# Editing an antibody Fv against a Bacillota cupin

The starting design is an antibody Fv that sits across the strands and adjoining loops of a cupin from Bacillota. All structures and binding outcomes here are computed estimates, and none has been measured.

Target sequence: MSIEPEVTIARKKDGLRLTSSNDVFVVEPLFQTHGSMEFYRGYIQPLGQYFSEAHQHGVIEYVTVMAGRLTVEVDGNTYHLDEHDSIRFRADRSHKYVNPSETLTILHFVISYNNR

Starting design: VH: DVQLQESGPSLVKPSQTLSLTCSVTGDSITSDFWSWIRKFPGNRLEYMGYVVYTGAALYNPSLKSRISITRDTSKNQYYLDLNSVTTEDTATYYCANWNFQYWGQGTLVTVSA VL: DIVLTQSPATLSVTPGNSVSLSCRASQSIKSALHWYQQKSHESPRLLIKYASSRVSGIPSRFSGSGSGTDFTLSINSVETEDFGMYFCQQDYSNPYTFGGGTKLEIK

Structure prediction before any mutation:
Amino acid sequence: MSIEPEVTIARKKDGLRLTSSNDVFVVEPLFQTHGSMEFYRGYIQPLGQYFSEAHQHGVIEYVTVMAGRLTVEVDGNTYHLDEHDSIRFRADRSHKYVNPSETLTILHFVISYNNR
Amino acid sequence: DVQLQESGPSLVKPSQTLSLTCSVTGDSITSDFWSWIRKFPGNRLEYMGYVVYTGAALYNPSLKSRISITRDTSKNQYYLDLNSVTTEDTATYYCANWNFQYWGQGTLVTVSA
Amino acid sequence: DIVLTQSPATLSVTPGNSVSLSCRASQSIKSALHWYQQKSHESPRLLIKYASSRVSGIPSRFSGSGSGTDFTLSINSVETEDFGMYFCQQDYSNPYTFGGGTKLEIK
């Protein structure tokens, strides 16, 4: 049942970066467990925004604001998050992230493939 | 419910600054982002920019050196200033929230000598 | 800037018939495409968000489809109240842009 290494470390200096076409949203994969979850660090430039298409059916996304502020739009509703706030939403629908401030926003987010 | 109303002059001379006010009722302007849009003769719509609840603004690059969008939370109003206008700035100006769910009725501003 | 091209510019229809309005983007905008109706002397009214999500209170005869660069607004059984201008708009990237509009008029 448990087939994973006991301990793994994602070093900042060794990480990959995935960027949006205009460098507004930068994503660093931290951990990925096949078919179960993906864990990322994200950066959104001041006043930047990023549109995400729906993920696979049943996917849930958890987001924590590690620095700055975040606005999330999903299902036609808008949610404003302060530093260290977290949000959980069904990510199998379109959603948008916005940095509503003039400082960098840093996020941690988890994409969960809850196959129940 | 949320209502938006534009106000300001209907006539502005070339080279002057066009200044408009949007009054918001039914919600605090700190609960959303607020936009200005204009509709030219011939039905072309142009997004001008928005101000976020923190007071920062993002502008259409085509207007970048001439535009300012600001707000006054105590009056529940936000503002458009467009400098150095020409006759090509003649349009109906709308205020709207960020995702364009709520719109004002629009105000026609004519730029003419 | 992302250019949105709407066609046709004018569409004449007899009430009761169905129509489709086209919006094409100059580059992929995924599903970040929204549709608005504007009748004479009125402000724009949001109909469809994110290509296909009908806004609460909009009649079910309105529907949207498409992704990437090609989008369609469909109106089944057009009613007399539906005549007016229709605009598409993208918020994929700044600056947000609108299409040139399609005028829906009685035949």

Numbering is sequential along each chain rather than following an antibody scheme. Binder residues are marked VH or VL, and unmarked residues belong to the target.

On the heavy side, VH Phe33 rests on Thr71, His80, Val98 and Pro100, while CDR-H2 spreads over Leu47, His80, Pro100 and Glu102. VH Trp98 lies against Glu73, Lys96 and Val98. The light chain gathers around Phe51, and it pairs VL Lys49 with Glu73 and VL Asp91 with Lys96. Each mutant is made from the best design so far, called the template, and is compared with it.

## The aromatic contacts at His80 and Phe51

Introduced into CDR-H2, VH p.Tyr53Arg gives a predicted affinity that is compromised. The tyrosine packs on His80 and Pro100. Arginine keeps only the His80 contact and brings its positive charge close to Arg69. Elsewhere, VH Thr54 gains contact with Ser101, but VL Lys30 loses its hydrogen bond to the target's Tyr50. Charge repulsion and the loss of a ring against proline are the likely costs, and the starting design remains the template.

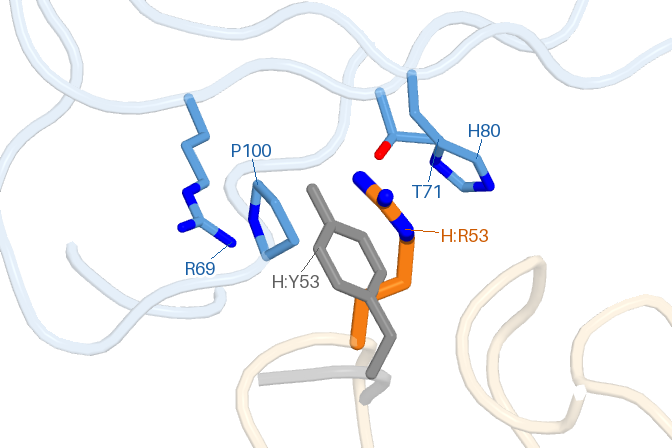
VH p.Tyr53Arg beside Arg69, Thr71, His80 and Pro100, with the old side chain in gray, the new one in orange and target residues in blue. Dashes in these pictures mark polar contacts in a single prediction; the discussion ignores those that don't recur across predictions.

As for VL p.Tyr50Asn, the binder is predicted to end up binding better. The CDR-L2 tyrosine packs on Phe51 and Ser94 and hydrogen-bonds to Glu73. Asparagine gives up that bond but still reaches Phe51 and Ser94, and VL Lys30 gains a hydrogen bond to the Phe51 backbone. The smaller side chain may let the light chain settle more comfortably on this strand. This mutant becomes the template.

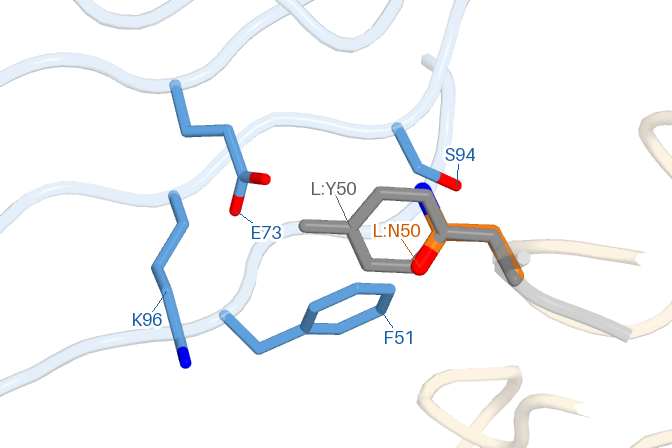
VL p.Tyr50Asn with Phe51, Glu73, Ser94 and Lys96 of the target.

## The heavy-chain rim along Pro100 and His80

For VH p.Thr54Ile, predicted binding to the target is steady. The threonine hydrogen-bonds to the backbone of Pro100. Isoleucine is similarly branched but has no hydroxyl, and it packs on Arg69 and Ser101 instead, while VH Val52 loses contact with Leu47. The new packing seems roughly to repay the losses, so the template keeps threonine.

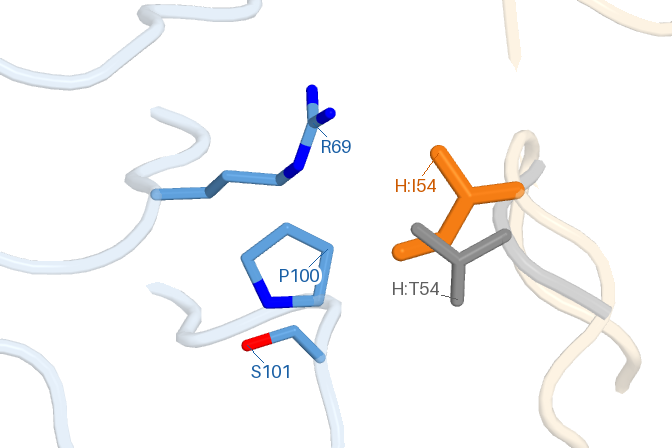
VH p.Thr54Ile near Arg69, Pro100 and Ser101.

With the template as the baseline, VH p.Ser31Asp leaves computed affinity about where it is. This CDR-H1 position hydrogen-bonds to His80 through its backbone, which either residue can supply. The added carboxylate finds no new partner, and the edit is not carried forward.

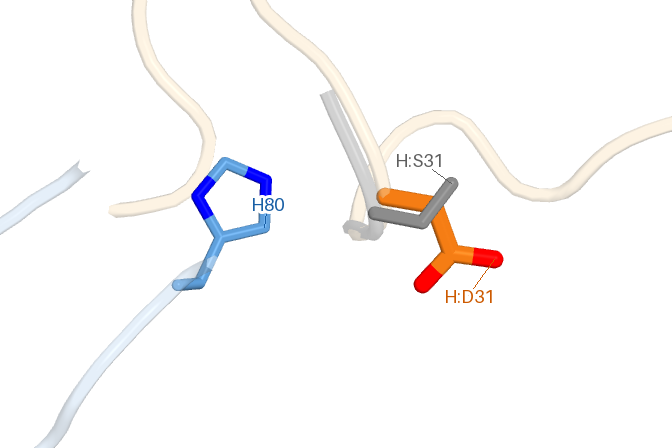
VH p.Ser31Asp beside the target's His80.

Introduced at the next position, VH p.Asp32Glu gives a predicted affinity that is conserved. Aspartate only grazes His80, and glutamate does the same despite its extra methylene. Longer reach with the same charge appears to offer nothing here, and aspartate stays.

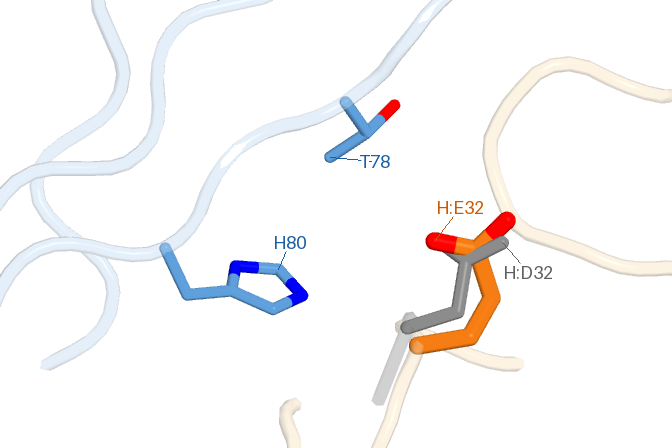
VH p.Asp32Glu with Thr78 and His80.

## Lys96 and the strand carrying Leu47 and Gln49

As for VL p.Asp91Ser, the binder is expected to bind worse. The CDR-L3 aspartate forms a salt bridge with Lys96, although it also sits near the like charge of Glu73. Serine keeps the backbone hydrogen bond to Lys96 but removes both charge interactions. The attraction evidently outweighs the repulsion, so relieving an awkward charge pair need not pay. The template retains aspartate.

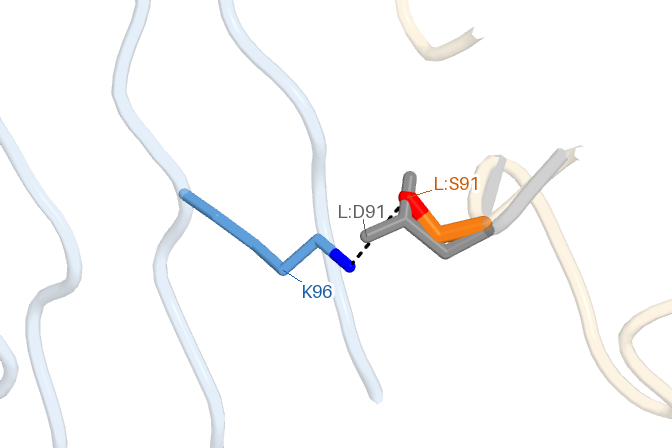
VL p.Asp91Ser facing the target's Lys96.

For VH p.Ala56Ser, modelled binding holds level. Alanine packs on Leu47 and Glu102, and serine keeps both contacts while adding a hydrogen bond to Glu102. A bond to a loop carboxylate may be worth little when water can serve both partners equally well. The edit is set aside.

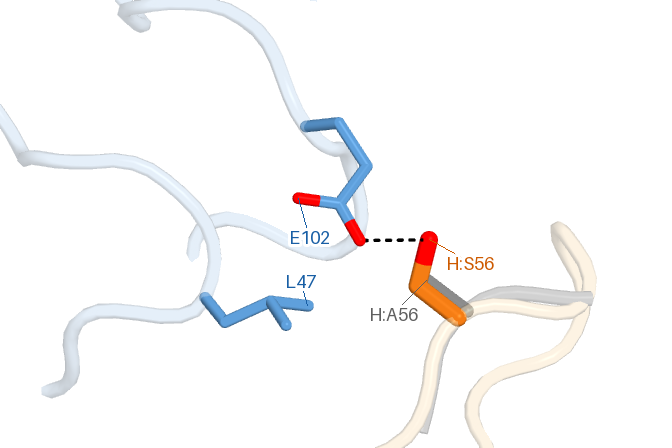
VH p.Ala56Ser next to Leu47 and Glu102.

Against the same template, VH p.Tyr50Phe keeps predicted affinity at baseline. Removing the hydroxyl ends a hydrogen bond to Gln49 and leaves the ring only just in contact with it. That bond therefore seems to contribute little, but removing it brings no advantage, and tyrosine stays.

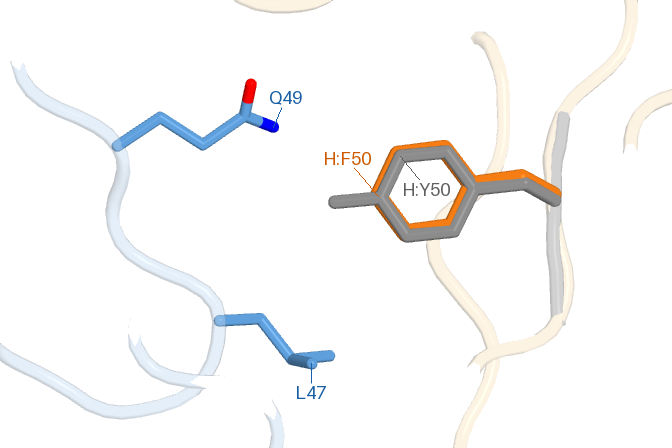
VH p.Tyr50Phe near Leu47 and Gln49.

Introduced into CDR-H2, VH p.Ala57Met leaves the computed affinity essentially unchanged. Alanine brushes Leu47, and the much longer methionine merely brushes Leu47 and Glu102, while VH Val52 loses its packing on Leu47. Hydrophobic bulk generally helps when it is buried, and this position seems too peripheral to bury it. The template is unchanged.

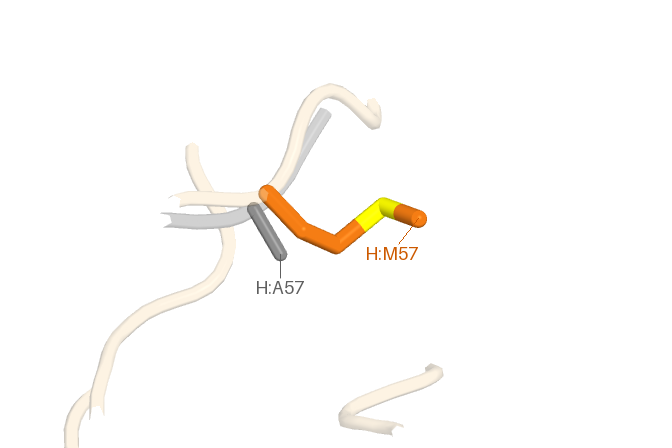
VH p.Ala57Met, with no target residue close enough to be drawn.

## Around Glu73 and Phe51

As for VL p.Lys49Tyr, the binder is predicted to bind about as well as before. This framework lysine forms a salt bridge with Glu73, whereas tyrosine packs on Asp75 and Gly76. The new surface contact may compensate for the lost ion pair, or neither may matter much. Lysine is retained.

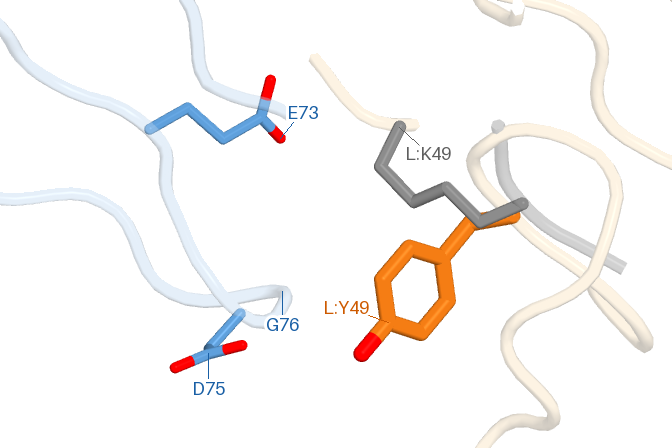
VL p.Lys49Tyr with Glu73, Asp75 and Gly76.

For VL p.Tyr92Phe, expected binding is steady. The CDR-L3 tyrosine makes glancing contact with Ser21 and Phe51, and phenylalanine packs more fully on Phe51. Closer contact between the rings brings no clear benefit, so tyrosine stays.

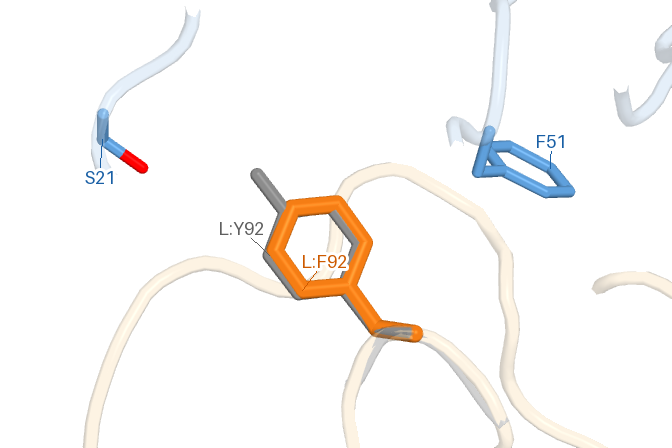
VL p.Tyr92Phe near Ser21 and Phe51.

With the template as the baseline, VH p.Asn99Thr raises predicted affinity for the target. The CDR-H3 asparagine hydrogen-bonds to Glu73, while threonine simply packs against it. Next door, VH Trp98 gains a hydrogen bond to Thr78. A compact, branched residue may help position the tryptophan, in which case the benefit comes through a neighbour. This mutant becomes the template.

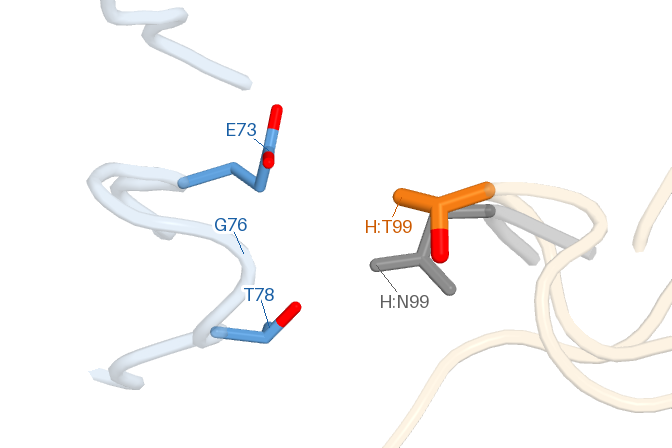
VH p.Asn99Thr with Glu73, Gly76 and Thr78.

## The Pro100 loop and the central strands

Introduced into CDR-H2, VH p.Val52Thr gives a predicted affinity that is improved. Valine packs on Leu47 and Pro100. Threonine has nearly the same shape, with a hydroxyl replacing a methyl, and it gives up Leu47 while keeping Pro100 and hydrogen-bonding to its backbone. VH Thr54 now packs on Pro100, VH Ala56 on Ser101 and VH Trp98 on Thr78, although VH Thr99 eases away from Glu73. The hydroxyl plausibly anchors CDR-H2 to the target loop, and the edit is carried into the template.

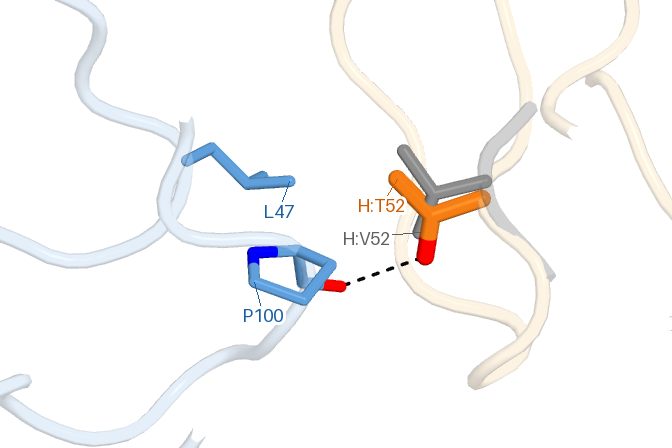
VH p.Val52Thr beside Leu47 and Pro100.

As for VL p.Tyr92Glu, modelled binding ends up much as before. In the current template the tyrosine packs on Phe51, which glutamate hardly reaches. Since both phenylalanine and glutamate are tolerated, this position seems to contribute little. Tyrosine again stays.

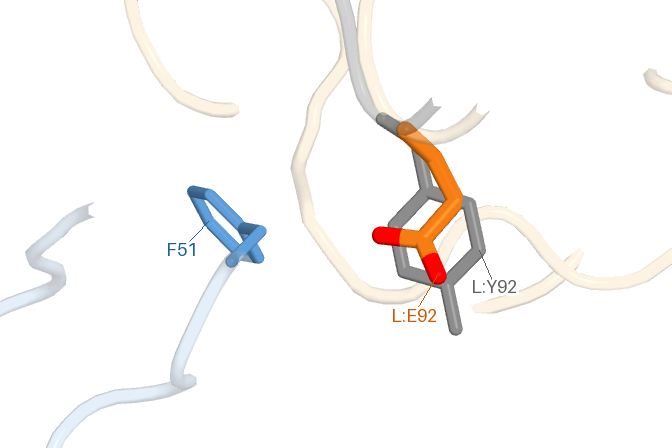
VL p.Tyr92Glu beside the target's Phe51.

For VH p.Thr99Tyr, predicted binding to the target is lower. Threonine now only skims Glu73, and tyrosine packs against it. However, VH Trp98 loses its packing on Glu73 and its hydrogen bond to Thr78, and VL Ser31 loses a hydrogen bond to Ser94. The ring appears to gain its own contact by displacing more useful ones. Across asparagine, threonine and tyrosine, the favoured residue is the one that accompanies the bond from VH Trp98 to Thr78. The template keeps threonine.

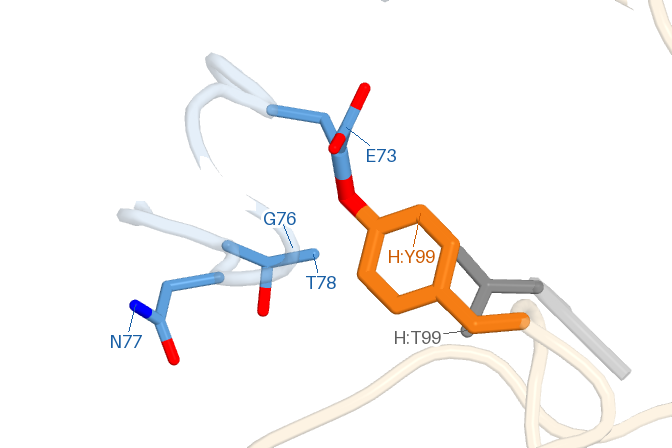
VH p.Thr99Tyr with Glu73, Gly76, Asn77 and Thr78.

Relative to the template, VL p.Ala32Trp sharply lowers predicted affinity. The small CDR-L1 alanine packs on Phe51. Tryptophan packs on both Phe51 and the target's Tyr50 and hydrogen-bonds to the Phe51 backbone, which looks attractive locally. Yet VL Lys30 loses its own bond to that backbone, and VH Trp98 loses both its packing and its hydrogen bond at Thr78. The indole probably acts as a wedge, disturbing the fit of both chains, and the edit is dropped.

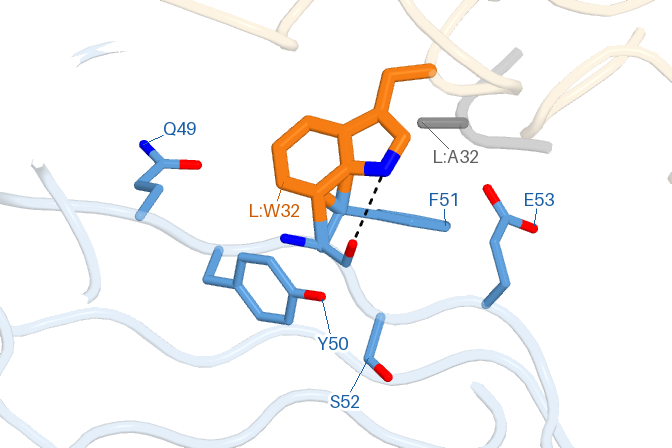
VL p.Ala32Trp along the target's Gln49, Tyr50, Phe51, Ser52 and Glu53.

## The whole interface

The best design overall combines VH p.Val52Thr/p.Asn99Thr with VL p.Tyr50Asn. It is predicted to bind far better than the starting design, and its interface is modelled with confidence.

Final design: VH: DVQLQESGPSLVKPSQTLSLTCSVTGDSITSDFWSWIRKFPGNRLEYMGYVTYTGAALYNPSLKSRISITRDTSKNQYYLDLNSVTTEDTATYYCANWTFQYWGQGTLVTVSA VL: DIVLTQSPATLSVTPGNSVSLSCRASQSIKSALHWYQQKSHESPRLLIKNASSRVSGIPSRFSGSGSGTDFTLSINSVETEDFGMYFCQQDYSNPYTFGGGTKLEIK

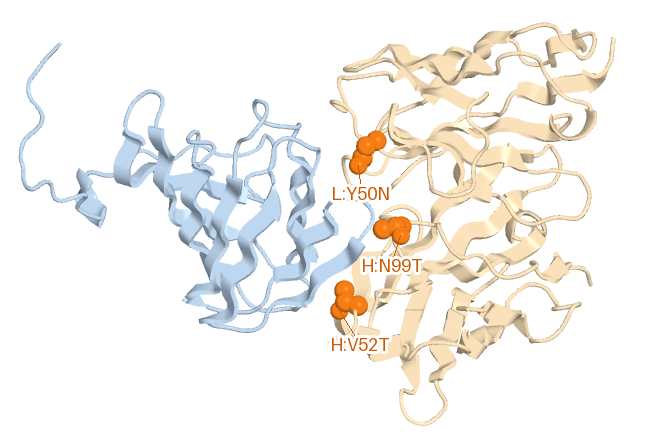
The final complex, with the target in pale blue, the binder in pale orange and side chains that differ from the start as orange spheres.

On the heavy chain, the predictions favour an aromatic ring at VH 53, packed on His80 and Pro100, and a small hydroxyl-bearing residue at VH 52 to bond with the Pro100 backbone. VH Phe33 and VH Trp98 provide broad contact with the target's strands, although neither is tested by an edit. A compact threonine at VH 99 appears to let that tryptophan reach Thr78.

On the light chain, they favour an acidic residue at VL 91 opposite Lys96, and modest side chains against Phe51: alanine at VL 32 and asparagine at VL 50, with VL Lys30 reaching the target backbone. The substitutions tried at VH 31, 32, 50, 54, 56 and 57 and at VL 49 and 92 make little predicted difference.

The changes to avoid are a positive charge near Arg69, loss of the salt bridge to Lys96, and large rings at VH 99 or VL 32. In these models the target favours side chains that fit closely and leave their neighbours' contacts intact.